# Shaping a minibinder against a PaaI family thioesterase

The target, a PaaI family thioesterase: MSSTTSATNTGAREQVPLAAGPQPVEDWLGATVESQTRGEAILVAKAERRHLNAAGFVHGGVLFAIADCALARAAILPQAGATTWAHISFISPARLGEELVAVARATTEWGANALVDVTVRVGESVVAEFRGQARQLTQ

The starting minibinder: GLDEADAALILEAKKSIDSDDYIGLTTTATMKIDITDDELIVNVTEKITNAAGVVIKIIKLKFRRRRQ

A model of the two together, with the target as the first chain:
Amino acid sequence: MSSTTSATNTGAREQVPLAAGPQPVEDWLGATVESQTRGEAILVAKAERRHLNAAGFVHGGVLFAIADCALARAAILPQAGATTWAHISFISPARLGEELVAVARATTEWGANALVDVTVRVGESVVAEFRGQARQLTQ
Amino acid sequence: GLDEADAALILEAKKSIDSDDYIGLTTTATMKIDITDDELIVNVTEKITNAAGVVIKIIKLKFRRRRQ
């Protein structure tokens, strides 16, 4: 028996199933996919000791990696593809124990390409802003 | 398409980005991937900017692998 059988308002349309299973880089990050739809994705990871730089903040490479994973979920997977370029700005630090939330949104698509913006946050605090170009490989 | 060695090199390039070397400064980074049948090239540029908006350091790294 399902309280979700309110069919008219199950505009909670099934979230599109995850386009692919766990990726090795997501496992490395300890990241989970909170949602994935066409052109959008949300990934979360808890900041742990292995993620920290020498100053005790989340390493810039980790922030770049989670943002790139979110881009891939939004605009590449399950297809083969790559980020062809990306830019990241580090806005504020993230600390041990904090939950990193990467929110990706494709803004422009053409052919096999998409421009994808990703914001990485801890709560309301913006940790990083990322833009990259996703390219799907057709074969 | 990307193989495991390609993915490992790209991950190495991502790990080279360091956001916190300079307290009170702004750091940005760019990664660009160029891939052909024959090679993979990843260029990383990191810029450190002071509070006045002046770029005070640029770090450039290139990661390259032949693909066969």

All structures and effects on binding described here are a prediction model's plausible guesses, not measurements.

## The binder's first helix and the adjoining loop

The first design carried K14R. Lys14, in the binder's first helix, lay against target Phe64 and formed a salt bridge with target Asp68. The modelled interaction got weaker, and the starting sequence remained the incumbent, the best design so far. No reliable bound arrangement emerged, so contacts cannot explain the loss, but keeping the positive charge was evidently not enough.

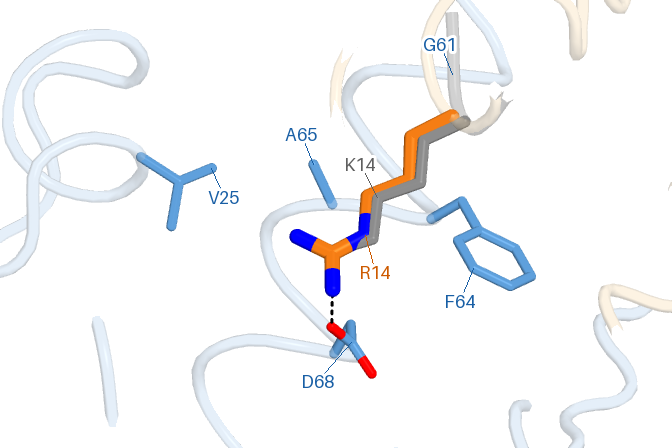
K14R near target Phe64 and Asp68, with the old side chain in gray, the new one in orange and target residues in blue. Only one of the repeated predictions is pictured each time, with dashes for its possible hydrogen bonds; some don't hold up in repeat predictions, and the text doesn't count them.

Next came I17W in the binder's loop. Ile17 touched target Gly60, Phe64 and Phe90, while its backbone hydrogen-bonded to His59 and Gly61. The mutation was predicted to be harmful and was dropped. The binder could not be placed with confidence; perhaps the broad indole ring did not fit where the backbones approached so closely.

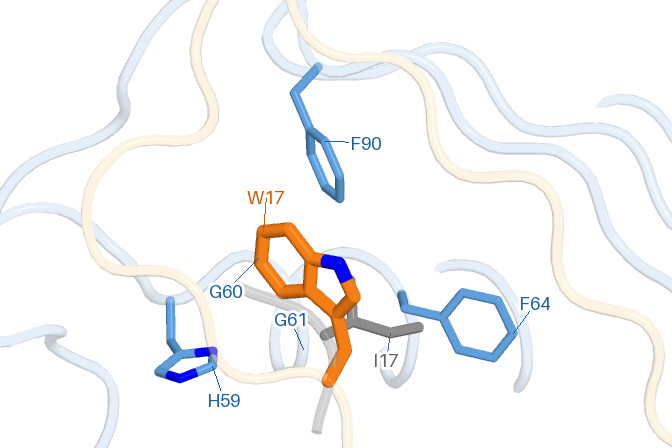
I17W among target His59, Gly60, Gly61, Phe64 and Phe90.

D18S/A29Q changed the binder's Asp18, which grazed target Asn53 and His59, and its strand residue Ala29, whose backbone paired with target Ile88. This design was expected to be a weaker binder, so the incumbent stayed. Its position on the target was uncertain, and neither mutation could be blamed separately.

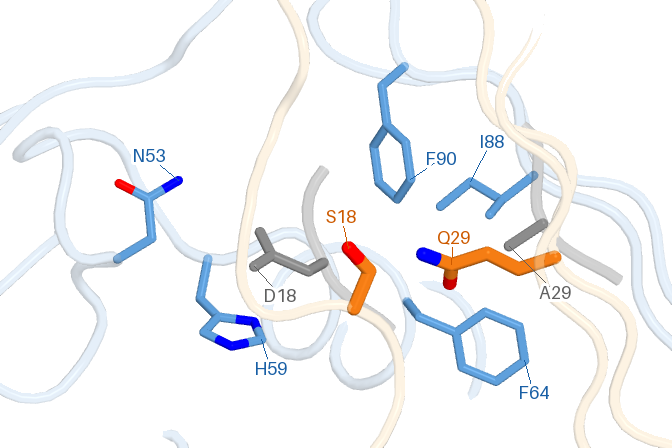
D18S/A29Q with target Asn53, His59, Phe64, Ile88 and Phe90.

K14Y put an aromatic ring in place of the lysine that met target Phe64 and Asp68. The modelled interaction got much stronger, and this design became the incumbent. Tyr14 rested against target Val25, Phe64, Ala65 and Asp68, and hydrogen-bonded to Asp68. The ring probably covered this largely nonpolar patch better than lysine, while its hydroxyl still gave the carboxylate a partner. That apparently outweighed losing both the salt bridge and a hydrogen bond from binder Asp20 to target Asn53.

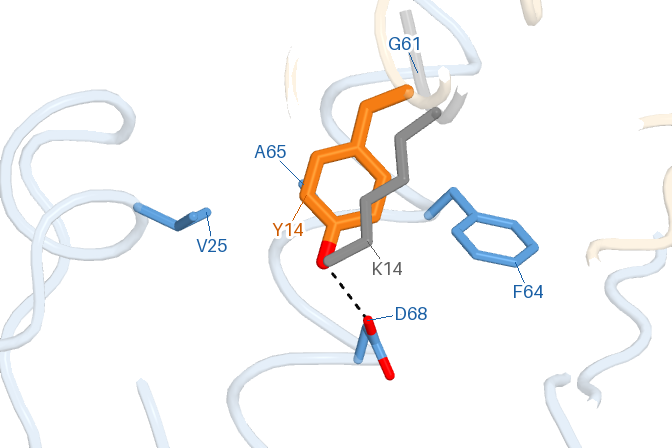
K14Y beside target Val25, Phe64, Ala65 and Asp68.

## Helix, loop and strand around the target's helices

In A7Q/I33V, the binder's helical Ala7 had made no lasting contact, whereas its strand residue Ile33 touched target Thr83 and paired backbones with Thr84. The combination was predicted to be helpful, and both mutations joined Tyr14 in the incumbent. Gln7 brushed target Pro24, and Val33 kept the backbone bond while leaning on Thr84. Valine suits a strand, but these small contact changes do not show which mutation mattered.

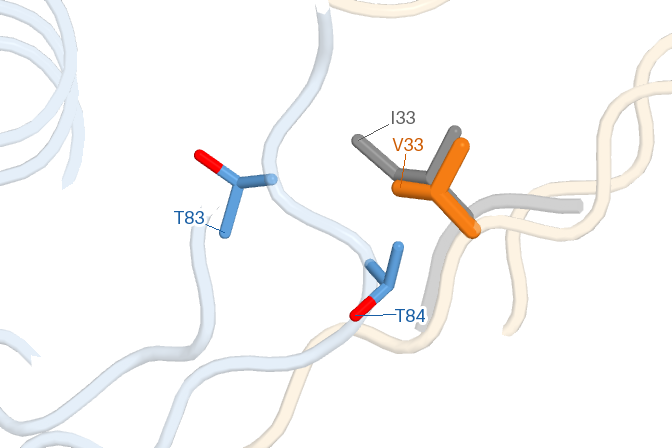
I33V next to target Thr83 and Thr84.

D18N/D20R/T28V altered binder loop residues Asp18 and Asp20, then resting on target His59 and Asn53 respectively, and strand residue Thr28, which lay across target His87 and Ser89. A much weaker binder was expected, and the design was set aside. Asn18 and Val28 kept their partners, but Arg20 had no stable contact, and binder Tyr22 now met target Phe57. Losing the Asn53 contact, making the loop more positive or removing the threonine hydroxyl could each have contributed.

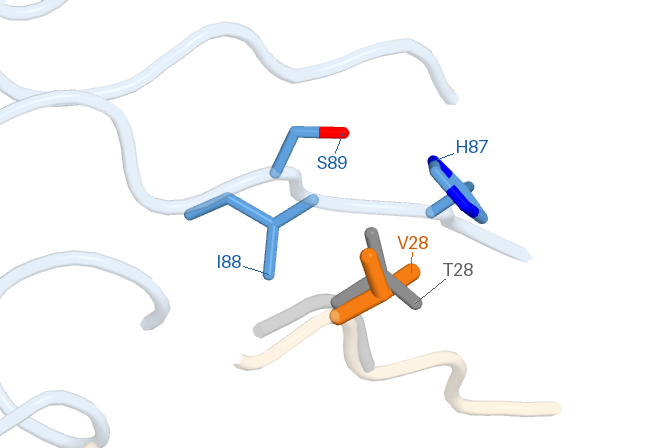
T28V alongside target His87, Ile88 and Ser89.

Y14I/I17V/A29S replaced the binder's tyrosine on the patch around target Asp68, its isoleucine against Phe64 and Phe90, and its alanine opposite Ile88. The modelled interaction got far weaker, leaving the incumbent in place. There was no dependable complex to inspect. Isoleucine lacks tyrosine's reach and hydroxyl, a plausible cause, although the other mutations may have shared the blame.

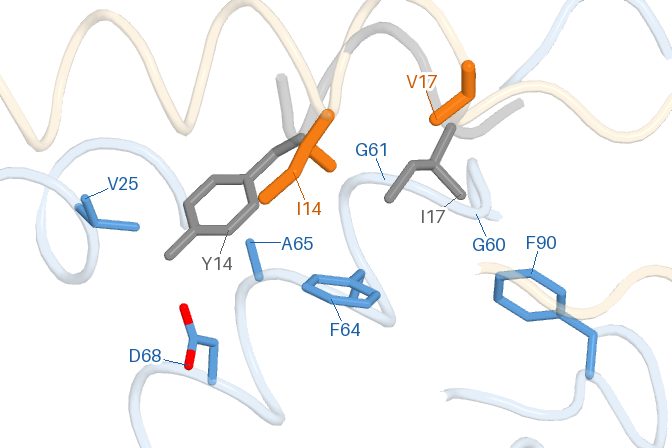
Y14I/I17V, overlaid on the incumbent's pose, with target Val25, Phe64, Asp68 and Phe90.

G1F/Q7N/I17V involved the binder's Gly1, which skimmed target Ala80 and Leu137, Gln7 at the edge of target Pro24, and Ile17 against target Gly60, Phe64 and Phe90. Predicted to be very harmful, the set was discarded. Phe1 gained contact with target Gly81 and Ala82, while Asn7 had no regular partner. Val17 retained its backbone bonds and both phenylalanines but lost Gly60, and binder Tyr14 lost target Val25. The shorter valine may have loosened the fit, though it was never tested alone.

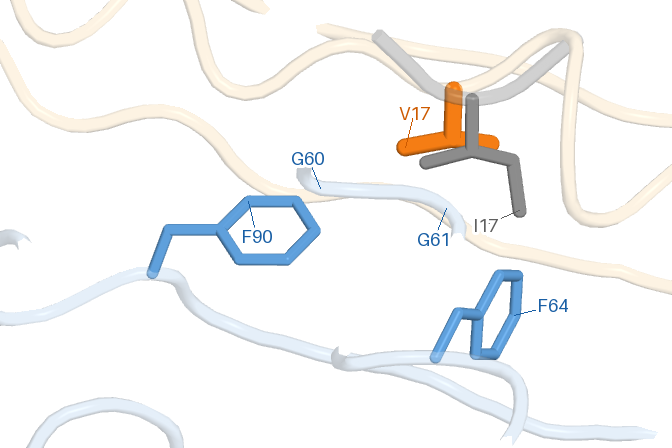
I17V with target Gly60, Gly61, Phe64 and Phe90.

Y14L changed only the binder's tyrosine, which spanned target Val25, Phe64, Ala65 and Asp68. The result was expected to be a much weaker binder and was not kept. Leu14 still touched Phe64 and Ala65 but reached neither Val25 nor Asp68. Together with the lysine and arginine results, this suggests that the site favored a long, flat ring with a polar tip over hydrophobicity or positive charge alone.

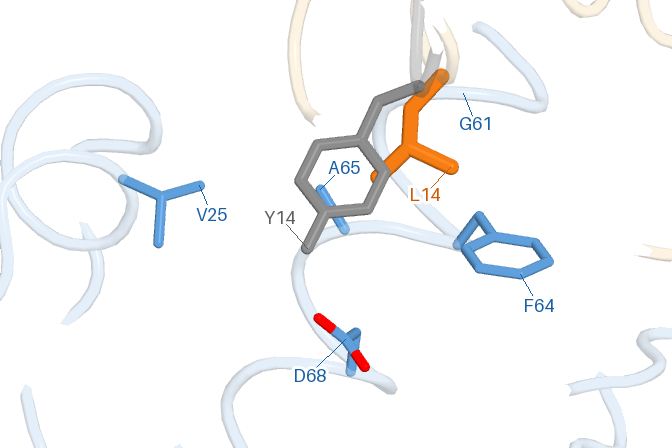
Y14L facing target Val25, Phe64, Ala65 and Asp68.

Y14R/T27V/A29D exchanged the same tyrosine along with binder Thr27 and Ala29, whose backbones paired with target Phe90 and Ile88 respectively. The modelled interaction weakened sharply, and the incumbent stood. With no trustworthy placement, any reason is conjecture. Arginine had already fared poorly at position 14, and Asp29 may have brought a charge too near nonpolar target side chains.

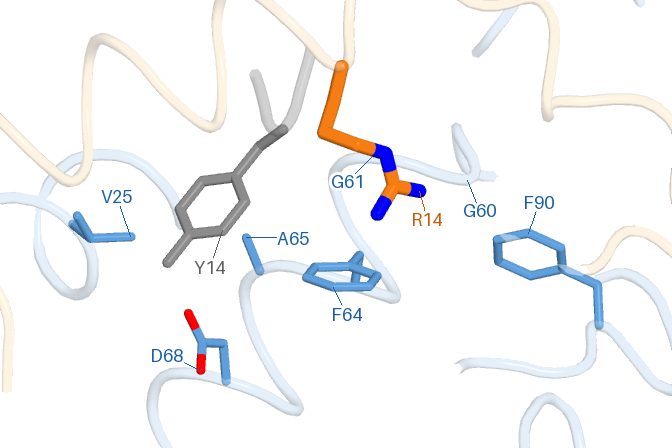
Y14R, overlaid on the incumbent's pose, with target Val25, Phe64, Ala65 and Asp68.

## The paired strands

T28Q/K32S/V33S ran along the binder's strand, where Thr28 met target His87 and Ser89, Lys32 lightly contacted Thr84 and Trp85, and Val33 sat on Thr84. These mutations were predicted to be harmful together and were left behind. Yet Gln28 added a hydrogen bond to target Ser89, Ser32 settled against Trp85, and Ser33 bonded to the backbone of Thr83. The contacts do not readily explain the loss; giving up valine's packing and strand preference may have cost more than the polar bonds returned.

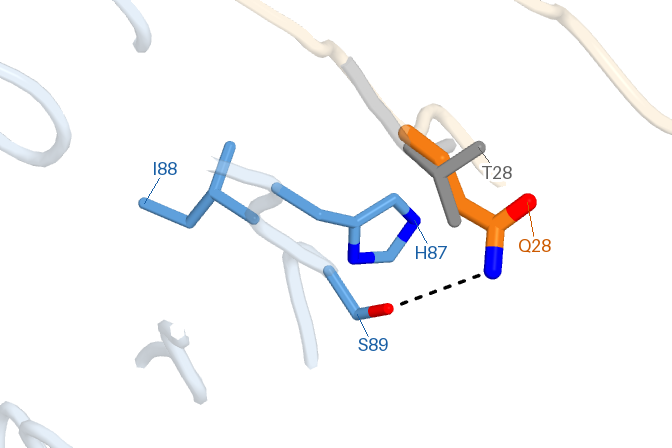
T28Q opposite target His87, Ile88 and Ser89.

K15L/V33E combined a change at the binder's helical Lys15, which lay on target Trp28, with one at Val33, against target Thr84. The prediction was for a far weaker binder, so neither was retained. Leu15 preserved the Trp28 contact and Glu33 the backbone pairing, but the new carboxylate sat near target Asp68. Repulsion between the acids is a likely explanation, although V33E was not isolated.

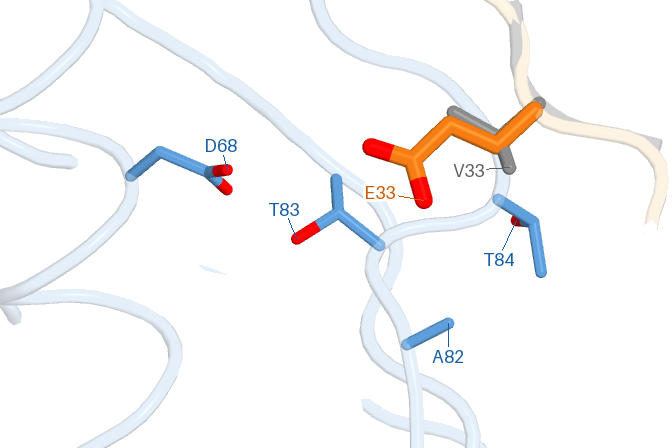
V33E with target Asp68, Ala82, Thr83 and Thr84.

## The loop by target Asn53 and its flanking segments

S19M/D21N/Y22D reworked the binder's loop, where Ser19 touched target Phe90 and neither Asp21 nor Tyr22 had a consistent partner. The modelled interaction got stronger, and all three mutations entered the incumbent. Met19 stayed on Phe90, while Asn21 hydrogen-bonded to target Asn53 and nestled against Ala55 and Phe57. Binder Asp18 gained contact with Asn53 and a hydrogen bond to the target's Gly60 backbone, as Ile17 lost its packing there. The loop seems to have settled into a better fit, for which no single mutation can take credit.

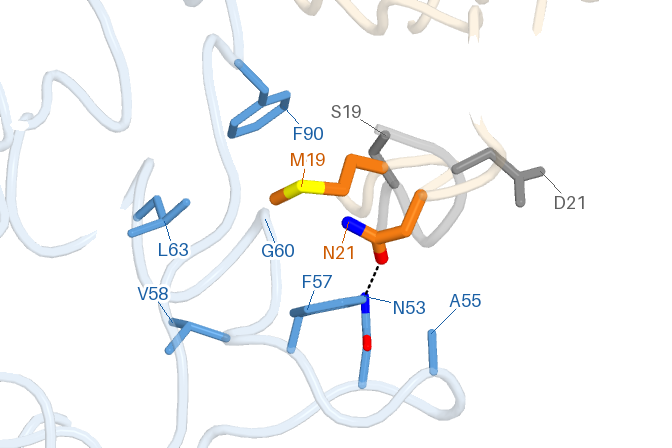
S19M/D21N near target Asn53, Ala55, Phe57, Gly60 and Phe90.

T26F enlarged a binder strand residue that had only glanced off target Phe90. It was predicted to be harmless but no real help, and the incumbent kept Thr26. Phe26 made no persistent contact, suggesting that the ring found no target surface to cover.

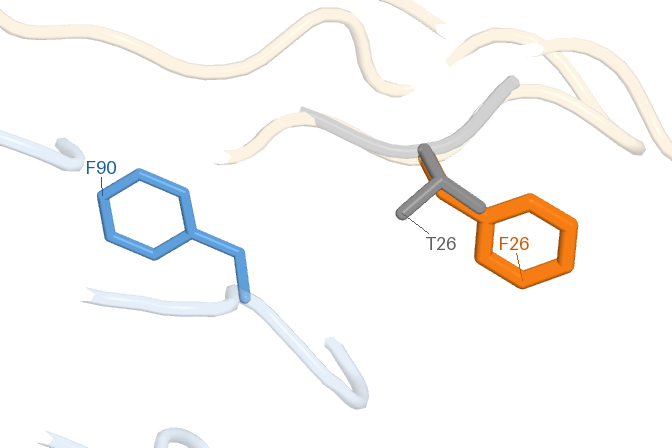
T26F and target Phe90.

Q7D/Y14L/M31Q changed binder Gln7, faintly touching target Pro24; Tyr14, hydrogen-bonded to target Asp68; and Met31, which lay on target Phe64 and paired with the Ala86 backbone. This design was expected to bind much more weakly and was rejected. Gln31 preserved methionine's contacts, Asp7 had no stable partner, and Leu14 again reached only Phe64 and Ala65. Binder Asn21 and Val33 also lost their packing on target Ala55 and Thr84, respectively. Given its effect alone, Y14L could account for the decline.

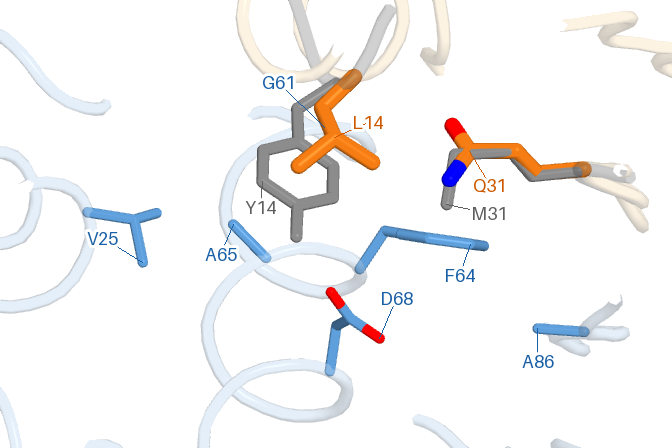
Y14L/M31Q with target Val25, Phe64, Ala65, Asp68 and Ala86.

N21H/T28N replaced binder Asn21, at target Asn53, Ala55 and Phe57, and Thr28, at target His87 and Ser89. The modelled interaction was essentially unchanged, and the incumbent was retained. His21 reproduced asparagine's contacts, including the hydrogen bond, and Asn28 kept its neighbors while adding a bond to Ser89. Both sites seemed to tolerate another polar side chain, though opposing effects could have cancelled.

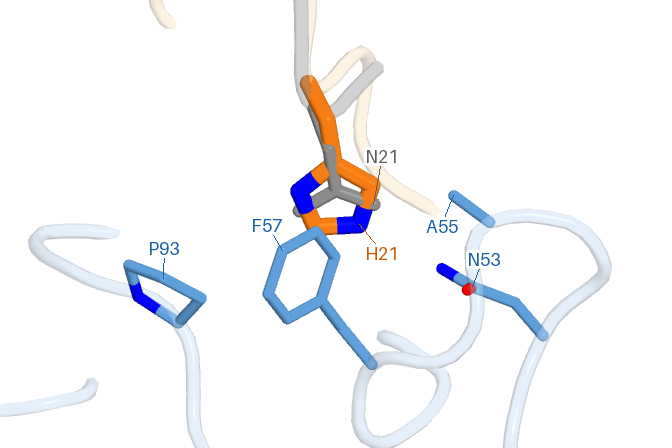
N21H beside target Asn53, Ala55, Phe57 and Pro93.

## The interface as a whole

The best design overall carried A7Q/K14Y/S19M/D21N/Y22D/I33V. Its interface was modelled with confidence, and it was expected to be a much stronger binder than the starting design.

Its sequence: GLDEADQALILEAYKSIDMDNDIGLTTTATMKVDITDDELIVNVTEKITNAAGVVIKIIKLKFRRRRQ

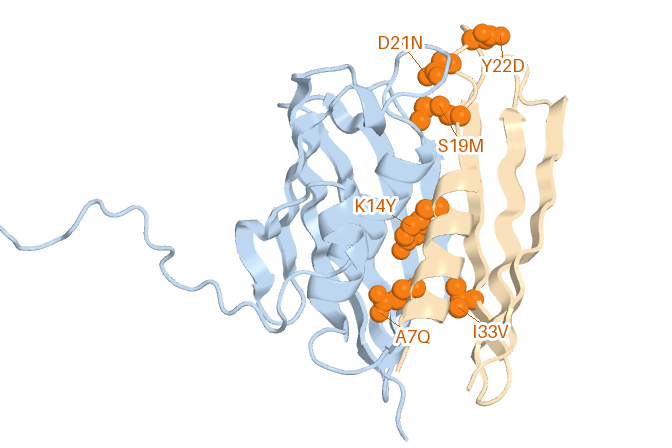
The final complex, with the target in pale blue, the binder in pale orange and side chains that differ from the start as orange spheres.

The predictions most clearly favored tyrosine at binder position 14, covering target Val25, Phe64 and Ala65 and hydrogen-bonding to Asp68. Lysine, arginine and leucine all fared worse. On the same helix, Leu11 and Lys15 supplied aliphatic surface for target Trp28.

In the loop, they favored isoleucine at 17 against target Phe64 and Phe90, with its backbone bonded to His59 and Gly61. Tryptophan was predicted to be harmful there, and valine appeared only in losing combinations. The preferred loop also had Asp18 bonded to target Asn53 and Gly60, Met19 on Phe90, and a hydrogen-bonding residue at 21, asparagine or histidine, reaching Asn53, Ala55 and Phe57.

Binder strand positions 27, 29, 31 and 33 paired through their backbones with target Phe90, Ile88, Ala86 and Thr84. Here the predictions favored keeping a small alanine at 29, a polar residue at 28 and a compact nonpolar valine at 33, although this evidence came from combined mutations. They argued against placing an acid near target Asp68, and against trading away nonpolar packing merely to add hydrogen bonds.